Minibinder design against a bacterial ABC-three component protein

The surface covered by the binder was mostly helical, edged by loops, and mixed aromatic and aliphatic side chains with charged ones. It belonged to the target, a bacterial ABC-three component systems C-terminal domain-containing protein. The starting binder had 65 residues, forming two helices joined by a long loop. All structures and binding effects here came from computation rather than experiment.

Target sequence: MSNFDNTIGQNGKNNTQTNNITNNYNPTNNGSFSSLLGSDIVFDHNALKEIIILVHKKIGENNHSLEIDRSSIDIDKKNTINNHSKSYFTNVVEKDFYPCFSQLENFIRLKENKELQEKLESIIKDLNRRILAFQEDNIETKFEKILLDISQNIISKNYTLMKSKERQILLLLYYFYTNCLIGKKK

Starting binder: MSPLQRQLAEIEQNYAEFLASPPDSEGLTPAFPDTPERREIWKAIFERAIASLREQVEEEERRRQ

Predicted complex (target, then binder):
Amino acid sequence: MSNFDNTIGQNGKNNTQTNNITNNYNPTNNGSFSSLLGSDIVFDHNALKEIIILVHKKIGENNHSLEIDRSSIDIDKKNTINNHSKSYFTNVVEKDFYPCFSQLENFIRLKENKELQEKLESIIKDLNRRILAFQEDNIETKFEKILLDISQNIISKNYTLMKSKERQILLLLYYFYTNCLIGKKK
Amino acid sequence: MSPLQRQLAEIEQNYAEFLASPPDSEGLTPAFPDTPERREIWKAIFERAIASLREQVEEEERRRQ
Repeated sequence: MSNFDNTIGQNGKNNTQTNNITNNYNPTNNGSFSSLLGSDIVFDHNALKEIIILVHKKIGENNHSLEIDRSSIDIDKKNTINNHSKSYFTNVVEKDFYPCFSQLENFIRLKENKELQEKLESIIKDLNRRILAFQEDNIETKFEKILLDISQNIISKNYTLMKSKERQILLLLYYFYTNCLIGKKK
Repeated sequence: MSPLQRQLAEIEQNYAEFLASPPDSEGLTPAFPDTPERREIWKAIFERAIASLREQVEEEERRRQ
């Protein structure tokens, strides 16, 4: 029997969302994505594993030689520096993603997930290099659009597997951003 | 208890556990050492998430009126 569950708060369980049917709308638009689906506001560790494995497979191996810059700044300053909409951050990121960050962190911290942690390090290095390079050439682009474009790029690499997972991809990207692992800091 | 109320209770418990935990020198991944700067980031993350969930619970309760 599948472990289907639409309710919030099933941390660390095999909470598989087996019937997360894409709605009749394309989900990559500018609105509150959670309101269209109703069921994607929970952390889904199986989807997260699939995303990490796919993205790691698609990046090159040569990008992980550099050490990750671990410095941090206040998120309000970071949003200003990266041209991230304050309204979008308050109404989408803080509402839809912030409540899931501790579940994501607790999952990643499990010792059995060491291989995922290593993949995450490589992914962070590659994504940040690409994001910073893009920002050099596109100073006016809103950061939320950059992350949406990255999520669509990831989905395009395996549409069948990833089409229902855009929200979990964005959760992961904003987890990196709020932990100061991607985006500008100065 | 509504799903939002359960999520709020869960994150409040996680925040309490975070505040009570000694620094973890092994960190989450090699990218996330448990430094004072990182703990300040996480305090802000918990506080913003809790504030957002509380507002959502209050809105949910108003709609039930």

Each variant carried substitutions in the binder and was compared with the parent, the best design up to that point.

1. We began with R6→K + A31→Y. R6 had no steady target contact, while A31, in the loop, grazed the target's I68, R70 and L181. Predicted affinity was essentially unchanged, and the parent stayed. Y31 lay against the target's I68, Q117, L120 and E121 and added hydrogen bonds, but the pose shifted and the extra contacts brought no evident benefit.

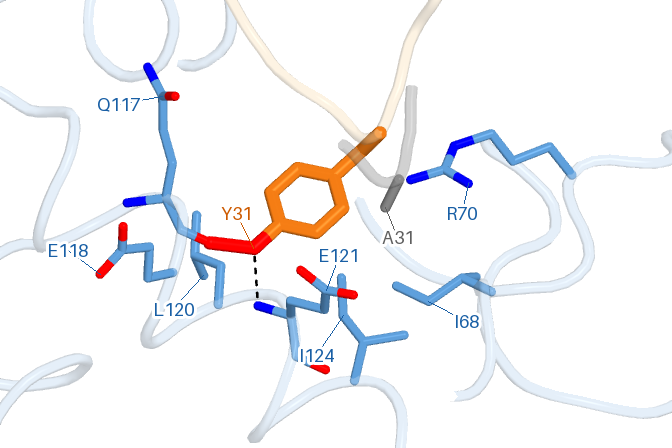
A31→Y near target I68, R70, Q117 and E121, with the old side chain gray, the new one orange and target residues blue. Throughout, dashed lines are the polar contacts of just the one model drawn; the text counts only contacts that most of the models share.

2. E37→F + I41→V altered the second helix, where E37 brushed the target's S72 and I41 rested on it. Predicted binding was about the same, so neither was kept. Both new side chains touched the target only lightly, suggesting some tolerance at this edge.

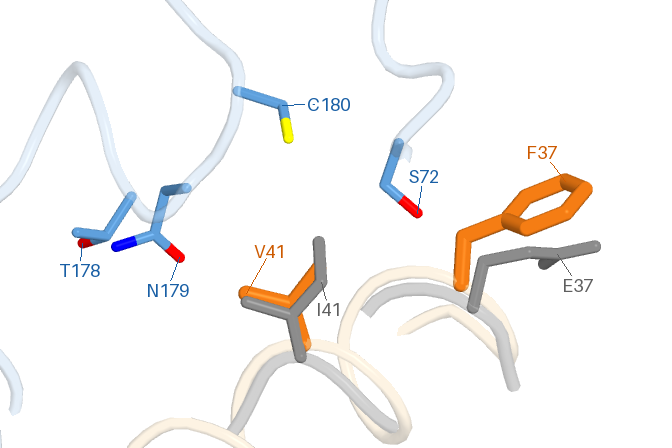
E37→F + I41→V beside target S72, T178 and N179.

3. In N14→L + R38→D, the first-helix asparagine had hydrogen-bonded to the target's S102, and the arginine had formed a salt bridge with its E105. The pair was predicted to impair binding and was dropped. No reliable pose emerged. Leucine's side chain cannot hydrogen-bond, and aspartate might repel E105, so either could have been responsible.

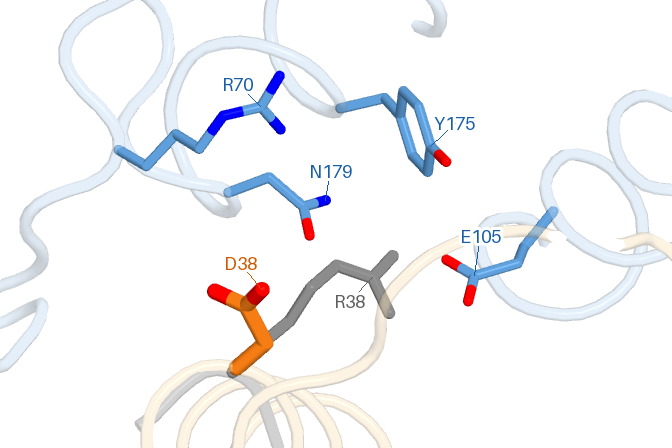
R38→D overlaid on the parent's pose, near target R70, E105 and N179.

4. L28→G + P33→A changed loop residues that leaned on the target's R109 and R70, respectively. Predicted affinity was lower, and the parent remained. The binder could not be placed with confidence, perhaps because the loop had lost both nonpolar surface and proline's stiffness.

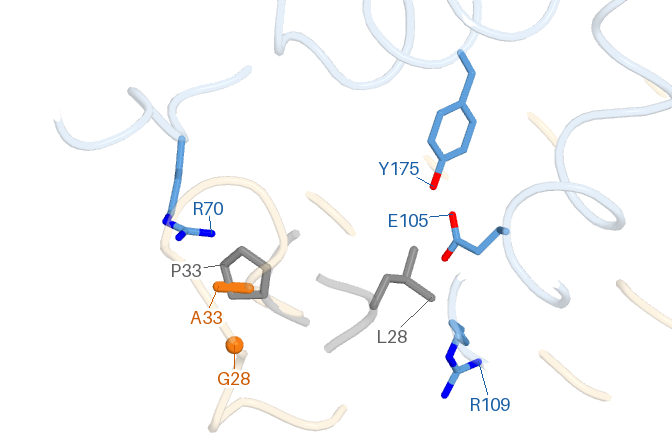
L28→G + P33→A overlaid on the parent's pose, near target R70 and R109.

5. E37→D + R38→E revisited the light contact with target S72 and the salt bridge to target E105. Predicted binding was weaker, and both were discarded. The pose was uncertain, though replacing a positive charge with a negative one near E105 offered a plausible explanation.

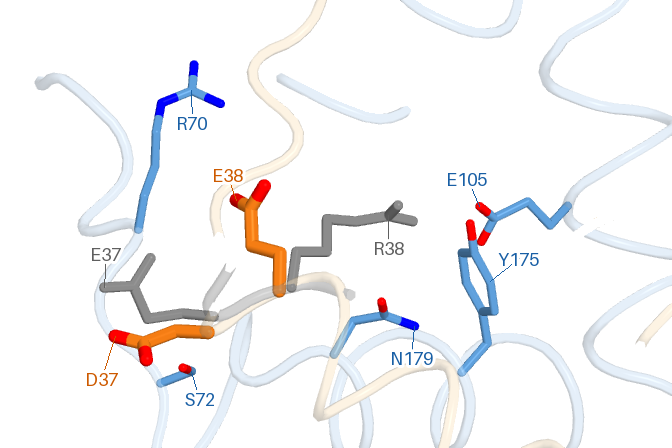
E37→D + R38→E overlaid on the parent's pose, near target S72 and E105.

6. I45→N replaced a second-helix residue nestled against the target's Y98 and F101. This was predicted to impair binding and was set aside. No dependable pose was found. With these neighbors, bulky binder W42 among them, a polar amide probably fitted the aromatic patch less well than isoleucine.

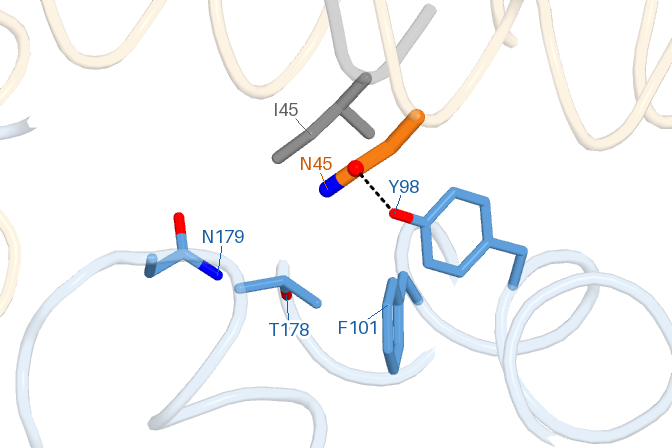
I45→N beside target Y98 and F101.

7. Farther along that helix, Q56→L replaced a glutamine lying against the target's K95. Predicted affinity was higher, and this became the parent. L56 met the target's S35 in a shifted pose, while binder R38 exchanged its salt bridge for a hydrogen bond to the backbone of target N179. Leucine's nonpolar surface or helix preference may have helped, but the contacts gave no clear reason.

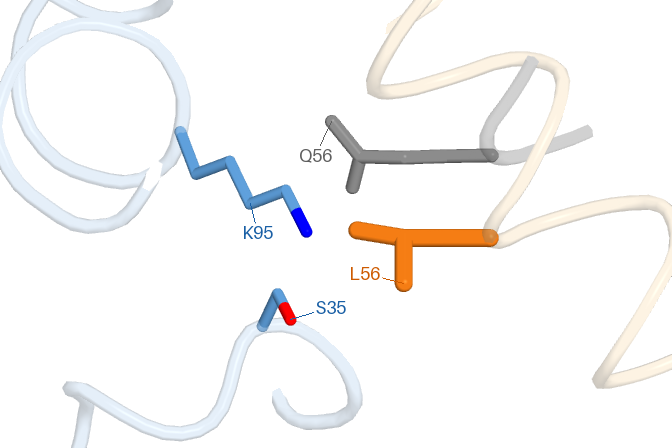
Q56→L with target S35 and K95.

8. Next came W42→R + I45→N. W42 had contacted the target's F101, S102, E105, Y175 and N179, and I45 its Y98, F101 and T178. Together they were predicted to improve binding, and both were carried forward. In a shifted pose, R42 formed a salt bridge with target E105, despite the like charge of target R109 nearby. N45 touched Y98 and hydrogen-bonded to the T178 backbone. Since asparagine had fared differently in variant 6, its effect apparently depended on context, possibly R42 or the altered pose.

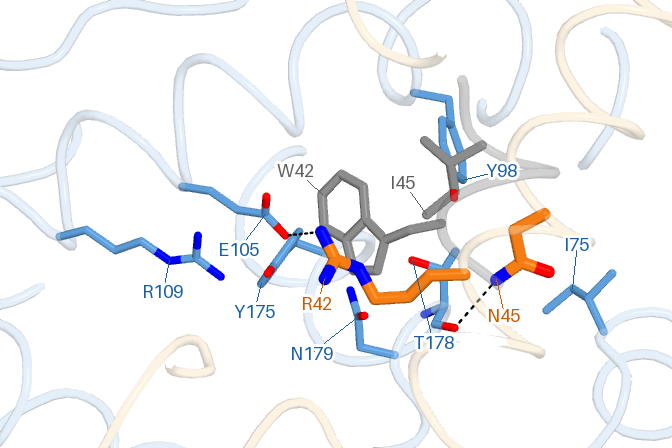
W42→R + I45→N among target Y98, E105, R109 and T178.

9. E26→S + R62→E changed a loop residue skimming the target's R109 and a second-helix residue without steady contact. Predicted binding was stronger, giving a new parent. Neither replacement made much contact, and N45 lost its hydrogen bond. However, the binder's backbone gained hydrogen bonds from G27 to target E105 and from T29 to target R109. The loop may have settled better, though neither substitution could be credited alone.

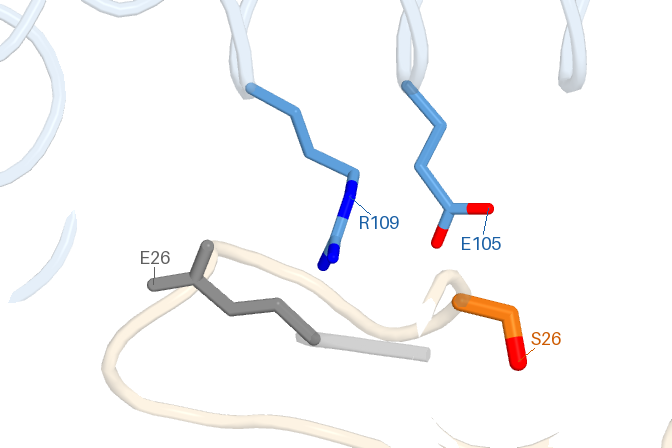
E26→S near target E105 and R109, with the old binder overlaid on the new pose.

10. With T29→S + P33→A we returned to the loop. T29 touched the target's Q117, and the two residues made backbone hydrogen bonds to its R109 and R70, respectively. Predicted affinity was lower, so the parent stood. S29 reached target E121 in a shifted pose, A33 lost steady contact, and binder S25 and G27 lost their backbone bonds. As in variant 4, removing proline may have loosened the loop.

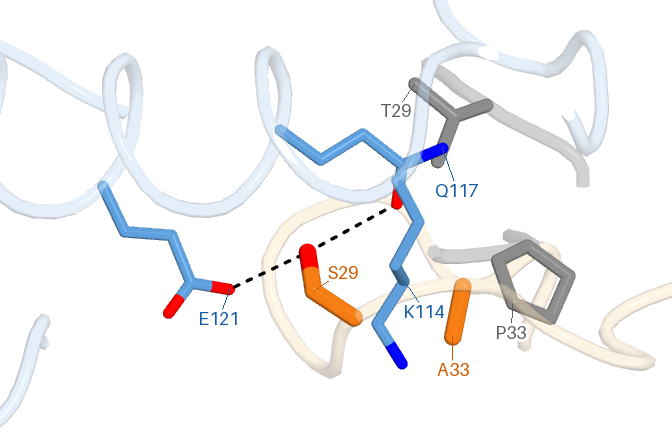
T29→S + P33→A near target Q117 and E121, with the old binder overlaid on the new pose.

11. In R38→T + R64→M, R38 had been hydrogen-bonding to the target's S72 and the backbone of its R70 and N179, while R64 had no steady partner. The combination was predicted to impair binding and was not kept. The binder adopted a different pose, with neither new residue steadily engaged. Threonine was probably too short to bridge those sites.

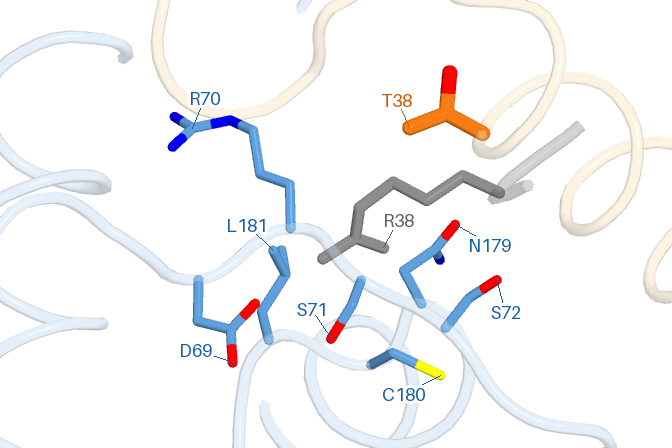
R38→T near target R70, S72 and N179.

12. E10→A + N14→R altered the first helix. E10 hydrogen-bonded to the target's Q103, while N14 bonded to its P99 backbone and touched S102. Predicted binding was much weaker, and the pair was rejected. Without a trustworthy pose, the reason was conjectural: alanine removed a hydrogen-bonding group, and arginine may have been too large.

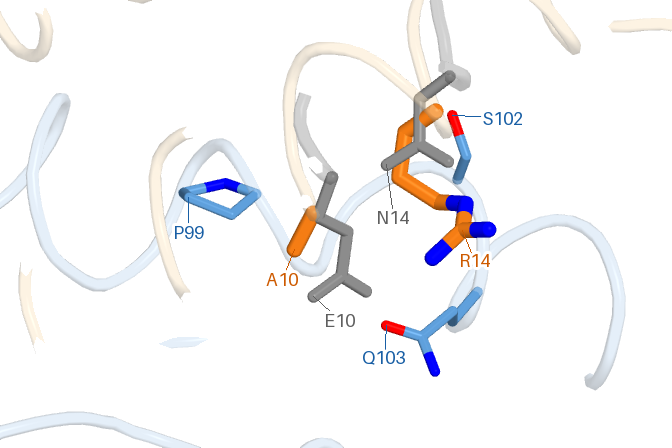
E10→A + N14→R beside target P99, S102 and Q103.

13. Q7→M + F32→S replaced a first-helix glutamine hydrogen-bonded to the target's K95 backbone and a loop phenylalanine resting on its I68 and R70. Predicted affinity was far lower, and the parent was retained. No convincing pose resulted. Losing the amide, the ring or both could have explained this.

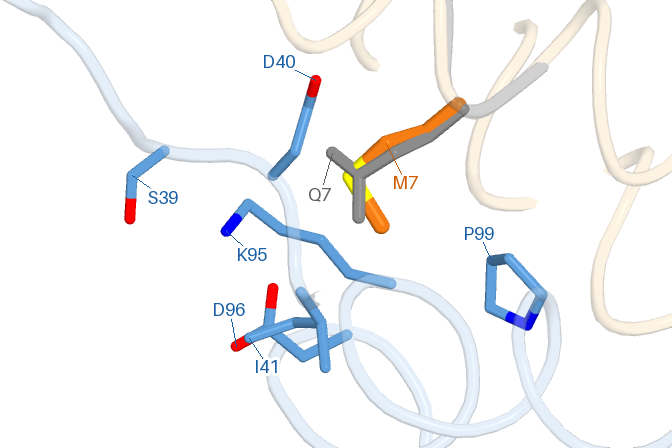
Q7→M overlaid on the parent's pose, near target K95, D96 and P99.

14. N14→H + L53→R changed the asparagine at target P99 and S102 and a second-helix leucine against target K95. These were predicted to impair binding severely and were dropped. H14 touched P99 without the hydrogen bond, R53 only grazed target T90 and K95, and the shifted binder lost first-helix contacts. Histidine may have fitted poorly, or arginine may have been repelled by K95.

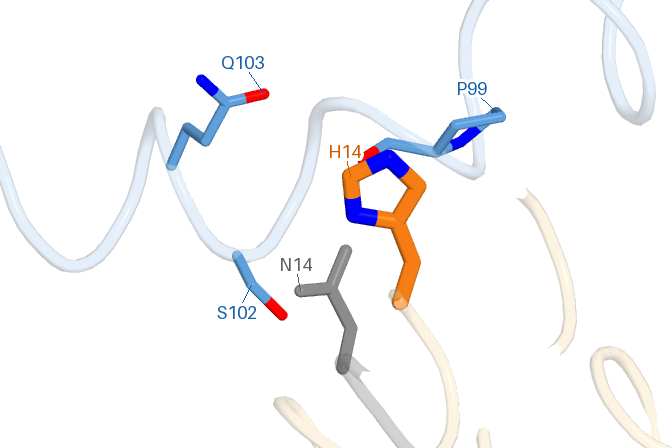
N14→H beside target P99, S102 and Q103.

15. L28→A + R42→W followed. L28 now sat against the target's L120, I124, Y175 and L181, and R42 bonded to its E105 and N179. Predicted binding was far weaker, leaving the parent in place. The pose could not be established. Alanine presumably covered less of the hydrophobic patch, while tryptophan gave up the salt bridge and recreated the W42 and N45 pairing of variant 6.

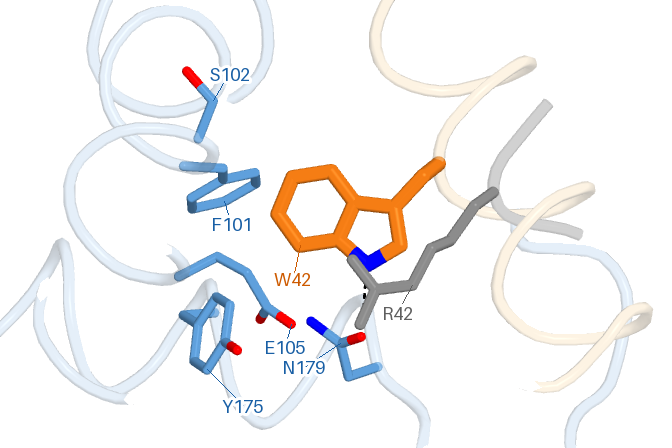
R42→W among target F101, E105, Y175 and N179.

16. I11→V + F32→H replaced a first-helix residue contacting the target's Y98 and the ring lying on its I68 and R70. Predicted affinity was higher, and both were adopted. V11 touched Y98 and P99 on the target, H32 kept the R70 contact, and binder D24 and F46 gained backbone hydrogen bonds. Valine may have let the helix settle closer, while histidine, unlike serine, preserved a flat ring.

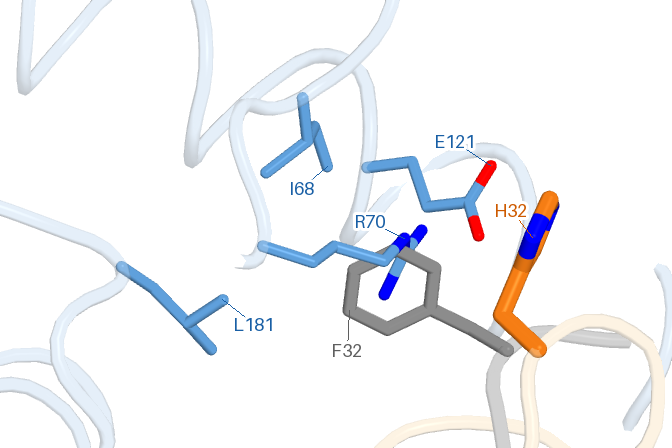
F32→H near target I68 and R70.

17. P30→V changed a loop proline resting on the target's R109. It was predicted to impair binding and was not retained. V30 reached the target's I108 and L120, and binder D24 gained a salt bridge to R109, but D24, S25 and G27 lost backbone hydrogen bonds. Proline had probably held the loop in shape for those bonds.

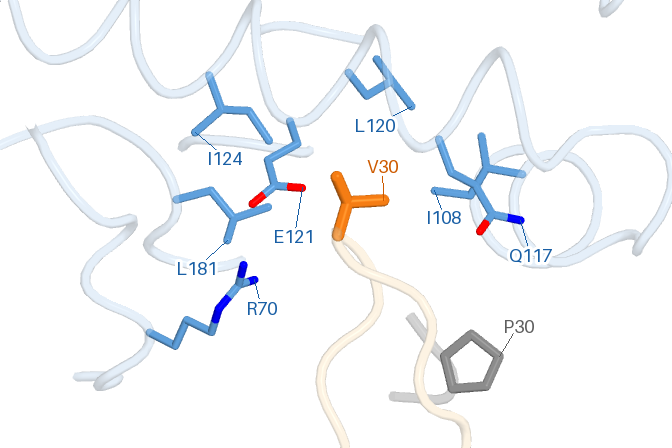
P30→V near target I108 and L120, with the old binder overlaid on the new pose.

Variant 16 was the best overall, with a confidently modelled interface and far stronger predicted binding than the start. It carried I11→V + E26→S + F32→H + W42→R + I45→N + Q56→L + R62→E.

Final binder: MSPLQRQLAEVEQNYAEFLASPPDSSGLTPAHPDTPERREIRKANFERAIASLRELVEEEEERRQ

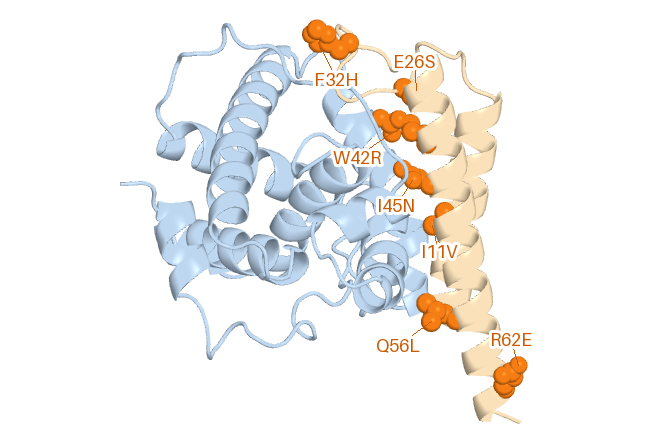
The final complex, with the target pale blue, the binder pale orange and side chains differing from the start as orange spheres.

What did this target want? With the caution that most substitutions came in pairs, the predictions favored arginine at binder position 42 for target E105, accompanied by asparagine at 45, and arginine at 38 to reach the target's R70 and N179 backbone. Along the target's K95 to Q103, they favored polar Q7, E10 and N14 beside compact, nonpolar V11, with leucines at 53 and 56. Binder R48 paired with target D76 and E94, though it was never varied.

In the loop, the predictions favored leucine at 28 for the hydrophobic patch around target Y175, a ring at 32 against target R70, and prolines at 30 and 33, probably to shape the backbone that met target E105 and R109. They argued against short or acidic residues at 38, replacing N14, shrinking L28, and trading the loop's backbone hydrogen bonds for new side-chain contacts.